Nanobody replacements at an acidic site on YhbY

A methionine flanked by acidic side chains marks this site on YhbY, a ribosome assembly RNA-binding protein from Bacilli. The site spans two helical stretches and an adjoining loop.

Target sequence: MLINKQKKAIKKAAHHEKAILQIGKNGLKDELMEQIDQALEKRELVKISVLQNAGIETDQALEAIDQTLAPQFVYSIGHTIVLYRTSSEEKNQKLSKEIRALKNKGV

Starting nanobody: EVQLVESGGGLVQAGGSLRLFCAASGFSFSFSIMAWLRQAPGKRREWVATIYANGRAIYADSVKDRFTISRDNAKNTVSLQMNSLKPEDTAIYFCARKEQYTFDTSVESFDYWGQGTQVTVSS

All structures and binding changes described here are computed predictions, not measurements. Numbering is sequential along each chain and follows no antibody scheme. Every replacement is made in the binder, on the running best, which at first is the starting nanobody.

Mutant 1. Problem: What does F31H in CDR1 do? Solution: The modelled interface deteriorates sharply. F31 lies against the target's D30, M33, E34, D37 and L69, whereas the histidine mutant has no reliable placement. A polar ring probably suits the greasy M33 and L69 poorly.

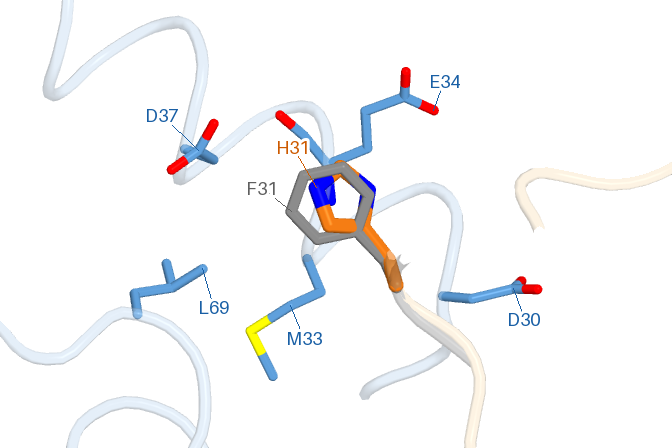
F31H overlaid on the earlier pose, with the old side chain gray, the new one orange and target D30, M33, E34, D37 and L69 blue. The close-ups each come from a single predicted structure, whose polar contacts are dashed; a bond that most other predictions lack is treated as absent in the text.

Mutant 2. Problem: How does Y101W in CDR3 fare? Solution: It underperforms badly in silico. Y101 forms a backbone-to-backbone hydrogen bond with target L28 and rests against L28, K29, D30, M33, A64 and T68. With tryptophan the pose is uncertain, perhaps because the larger ring does not fit.

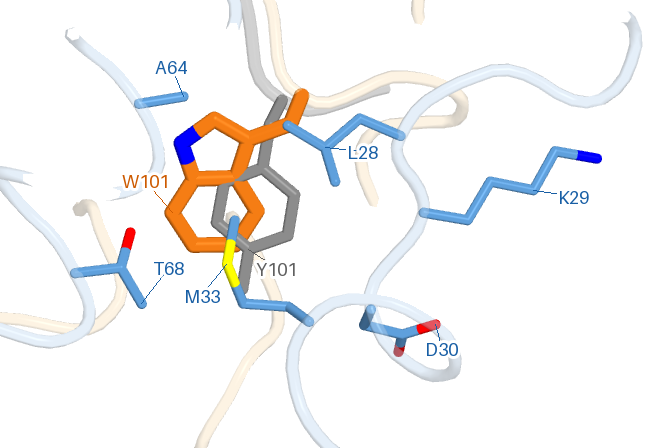
Y101W beside target L28, K29, D30, M33, A64 and T68.

Mutant 3. Problem: What follows from A53Q in CDR2? Solution: The modelled interface deteriorates greatly. A53 only grazes target T68, and the mutant cannot be placed with confidence. There may be room here for only a small side chain.

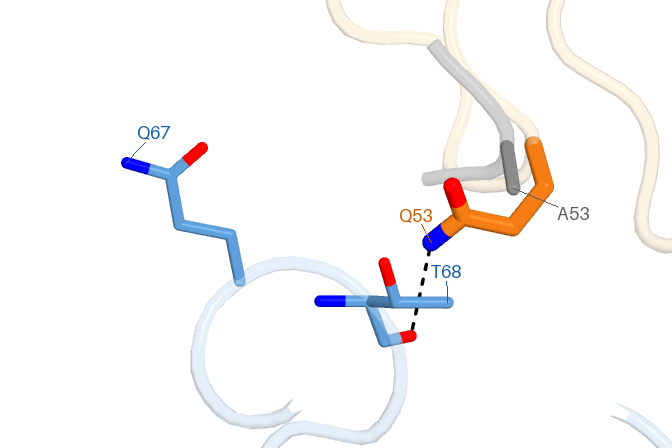
A53Q near target Q67 and T68.

Mutant 4. Problem: What is the effect of S32Q in CDR1? Solution: In silico, this mutant underperforms by a wide margin. S32 just brushes target D30, and glutamine leaves no dependable pose. So slight a contact hardly explains the loss, though crowding might.

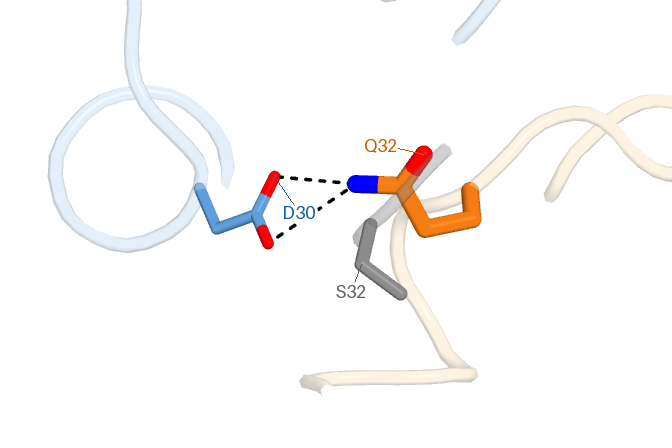
S32Q beside target D30.

Mutant 5. Problem: What happens with Y101G? Solution: The modelled interface deteriorates severely, and the pose is unresolved. Glycine could still make the backbone bond to target L28, but it has no ring to cover M33 and may loosen CDR3. Together with the tryptophan result, this suggests that size matters in both directions.

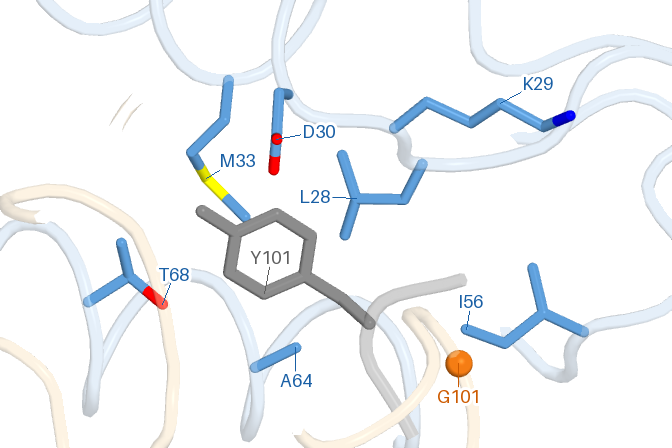
Y101G with target L28, K29, D30, M33, I56, A64 and T68.

Mutant 6. Problem: How does S28D in CDR1 compare? Solution: It underperforms heavily in silico. S28 touches target D30 and hydrogen-bonds to E34, while the mutant finds no convincing placement. Those two acids plausibly repel an added carboxylate.

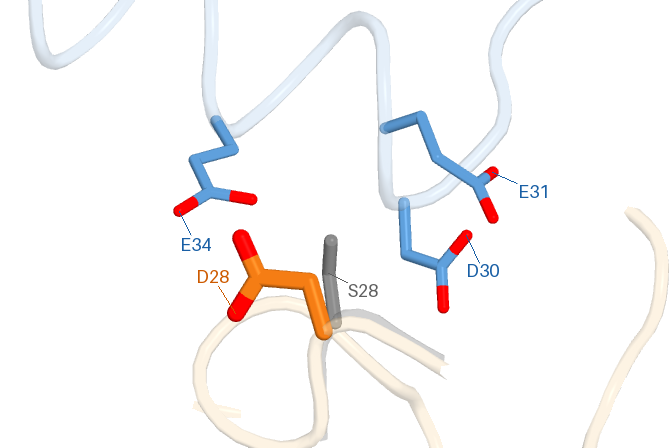
S28D overlaid on the earlier pose, near target D30, E31 and E34.

Mutant 7. Problem: What does S32R do? Solution: The modelled interface deteriorates steeply. Although serine sits at the edge of target D30, arginine yields no trustworthy pose. As with glutamine, bulk may be the obstacle, even with a complementary charge.

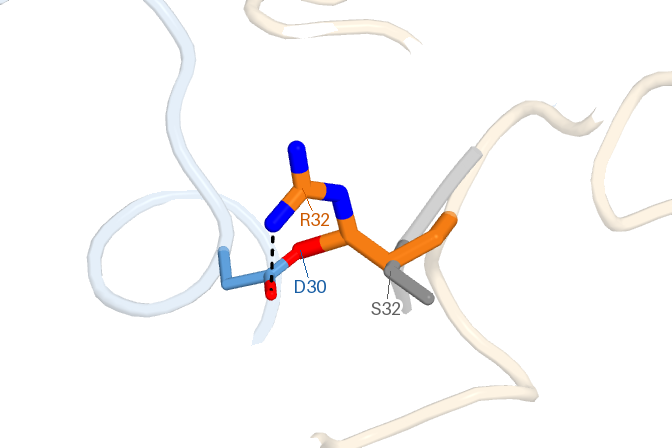
S32R beside target D30.

Mutant 8. Problem: What comes of N54F in CDR2? Solution: The mutant greatly underperforms in silico. N54 hydrogen-bonds to the backbone of target Q67, which a phenyl ring cannot do. That loss, or the added bulk, may be why the pose becomes uncertain.

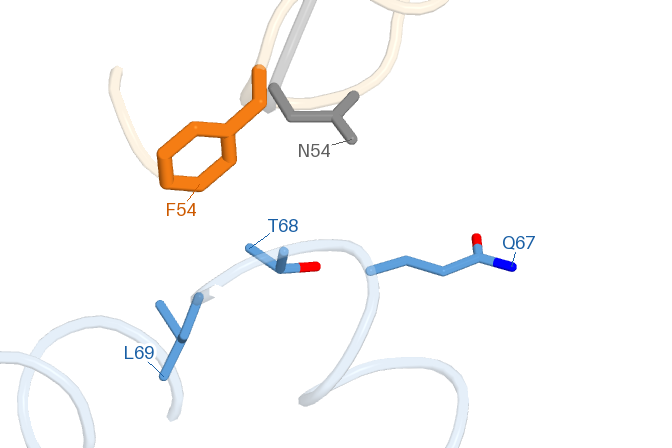
N54F overlaid on the earlier pose, near target Q67, T68 and L69.

Mutant 9. Problem: How do F31I, N54D and the CDR3 replacement E99R fare together? Solution: The modelled interface deteriorates sharply, with no reliable pose. The mutant gives up the ring against target M33, swaps the amide bonded to target Q67 for an acid, and puts a positive charge near target K29, which E99 grazes. Their separate effects are unknown.

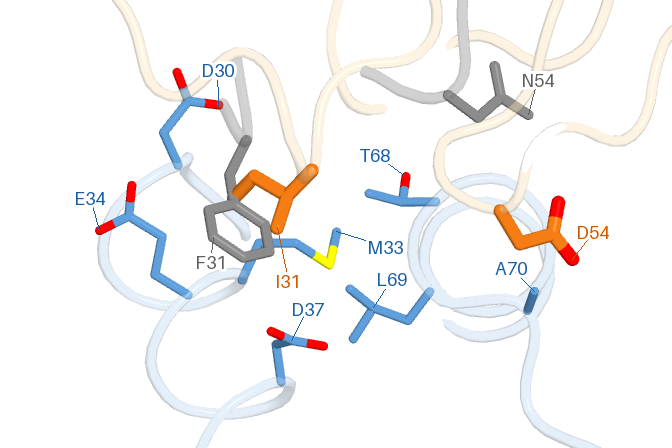
F31I and N54D with target D30, M33, E34, D37, T68, L69 and A70.

Mutant 10. Problem: What about S28T, S32A and Y101K combined? Solution: This mutant underperforms in silico. The original residues contact target E34, D30 and the loop around L28, but their replacements cannot be confidently positioned. Losing the tyrosine ring is a plausible cause, though the contacts do not explain why the drop is milder than for Y101W or Y101G.

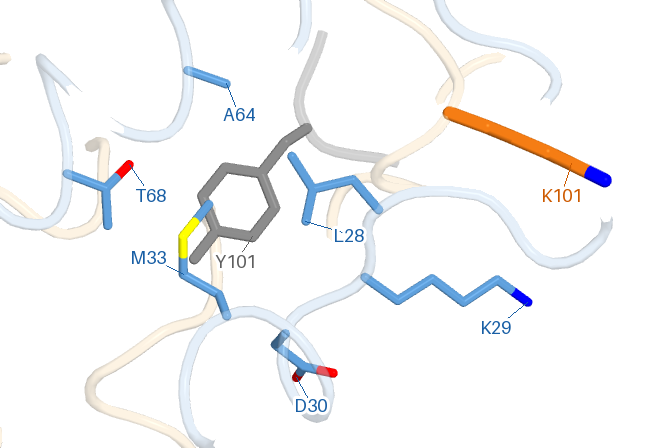
Y101K overlaid on the earlier pose, with target L28, K29, D30, M33, A64 and T68.

Mutant 11. Problem: What do S28T, F31I and the CDR3 replacement F103R do together? Solution: The modelled interface improves, and all three enter the running best. F103 leans on target E63 and Q67, whereas R103 forms a salt bridge with E63. T28 keeps the hydrogen bond to target E34 but leaves D30. I31 retains target M33 and E34, trading D30, D37 and L69 for T68. Elsewhere, binder S32 hydrogen-bonds to target D30, binder A53 and E99 settle against target T68 and K29 respectively, and binder Y101 loses target A64. The new charge pair may help, but no single replacement can take the credit.

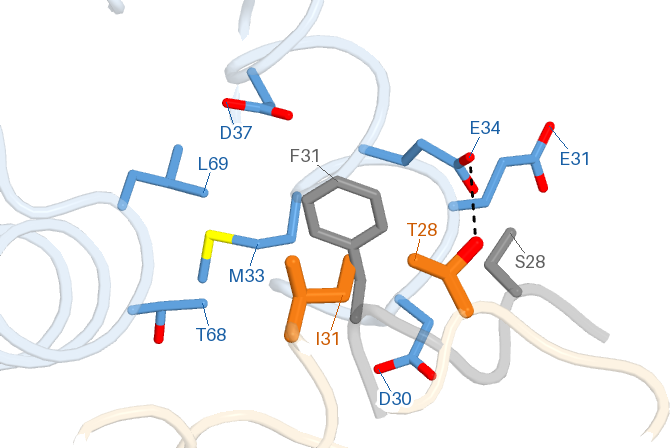
F31I and S28T with target D30, E31, M33, E34, D37, T68 and L69.

Mutant 12. Problem: What is the effect of T28R? Solution: It outperforms the running best in silico and takes its place. Threonine's hydrogen bond to target E34 gives way to packing against E34 and salt bridges with both E34 and D37, although binder S32 loses its bond to target D30. A long, positive side chain appears to suit this acidic helix, consistent with the S28D result.

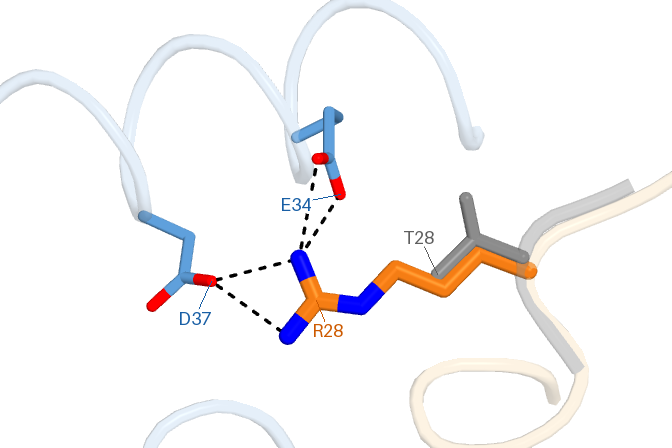
T28R beside target E34 and D37.

Mutant 13. Problem: How does the reversion I31F fare? Solution: The modelled interface improves, making this the running best. Phenylalanine keeps isoleucine's contacts with target M33, E34 and T68 and adds D37 and L69. Binder Y52 also meets target Q67, while binder Y101 leaves target T68. The ring probably spans the two helices better than a short, branched side chain.

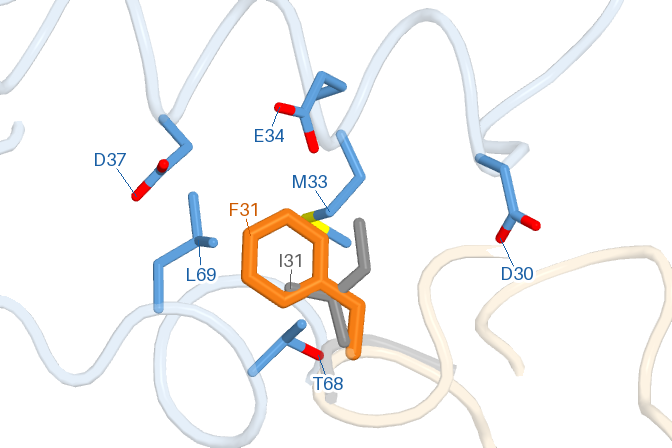
I31F with target D30, M33, E34, D37, T68 and L69.

Mutant 14. Problem: How does the reversion R28S fare? Solution: It underperforms by a large margin in silico. The running best's salt bridge from R28 to target E34 becomes a hydrogen bond. Binder F31 and A53 lose target T68, and binder Y52 loses target Q67, while binder F31, N54 and Y101 regain target D30, the Q67 backbone and A64, respectively. The charge pair seems to influence how the whole nanobody sits.

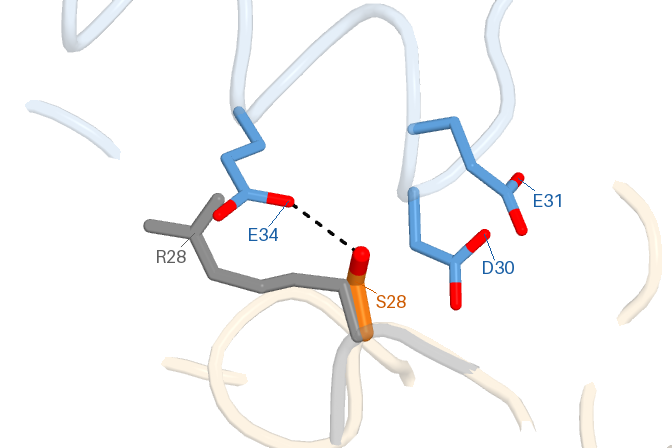
R28S, with the old binder overlaid on the new pose, near target D30, E31 and E34.

Mutant 15. Problem: What follows from I58A in CDR2 with Y101V and S106D in CDR3? Solution: The modelled interface deteriorates greatly, leaving the pose in doubt. I58 and S106 make no consistent target contact, whereas Y101 covers target L28, K29, D30 and M33 and hydrogen-bonds to L28 and D30. Given the single replacements at 101, valine is the likeliest cause, but it is not tested alone.

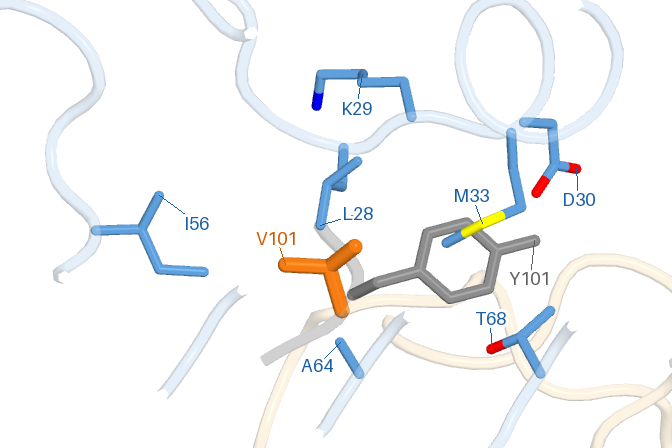
Y101V with target L28, K29, D30, M33, I56, A64 and T68.

Mutant 16. Problem: What does F31Y do? Solution: In silico, it underperforms severely. Tyrosine keeps target E34, D37, T68 and L69 and adds a hydrogen bond to D37, while binder R28 gains packing against target E34. However, the ring loses target M33. Accommodating the hydroxyl may pull it off a hydrophobic contact worth more than the new bond.

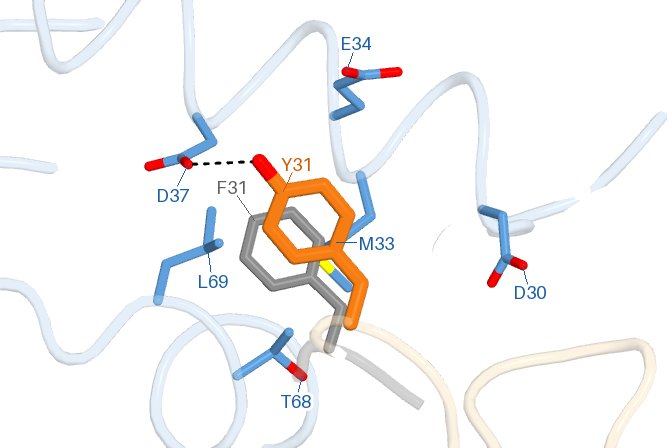
F31Y with target D30, M33, E34, D37, T68 and L69.

Mutant 17. Problem: What happens with R56Q in CDR2? Solution: The modelled interface is essentially unchanged, so the running best keeps R56. Arginine only skims target E63 and Q67, while glutamine hydrogen-bonds to Q67. A bond at the rim may gain little over bonding to water.

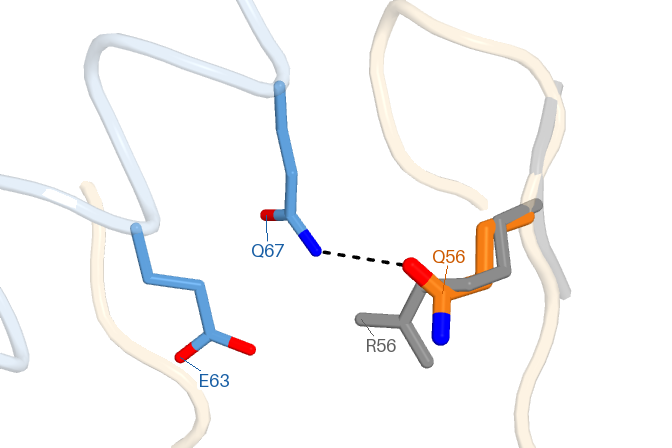
R56Q near target E63 and Q67.

The overall best is mutant 13, which differs from the start by S28R and F103R. It far outperforms the starting nanobody in silico, and its interface is predicted with confidence.

Final sequence: EVQLVESGGGLVQAGGSLRLFCAASGFRFSFSIMAWLRQAPGKRREWVATIYANGRAIYADSVKDRFTISRDNAKNTVSLQMNSLKPEDTAIYFCARKEQYTRDTSVESFDYWGQGTQVTVSS

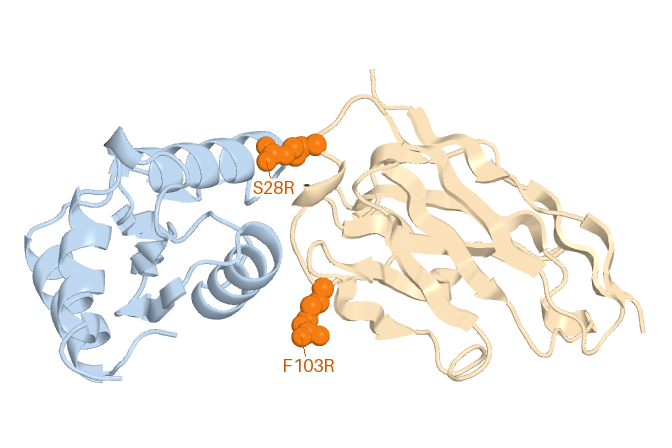
The final complex, with the target pale blue, the binder pale orange and the side chains that differ from the start as orange spheres.

Against this target, the predictions favor two aromatic side chains on M33, surrounded by complementary charges. Binder position 31 does best with phenylalanine, ahead of isoleucine, histidine or tyrosine. Position 101 does best with tyrosine, which joins binder Q100 in hydrogen-bonding to the backbone of the target loop. Arginine at 28, facing target E34, is the best-supported charge choice. The final model also pairs binder R97 with target D30, binder R103 with target E63 and binder E99 with target K29, though their individual worth is untested.

The predictions also favor keeping binder positions 32 and 53 small and retaining asparagine at 54, while position 56 accepts arginine or glutamine. They argue against an acid at 28, against enlarging or removing the ring at 101, and against trading the hydrophobic contact on target M33 for an extra hydrogen bond.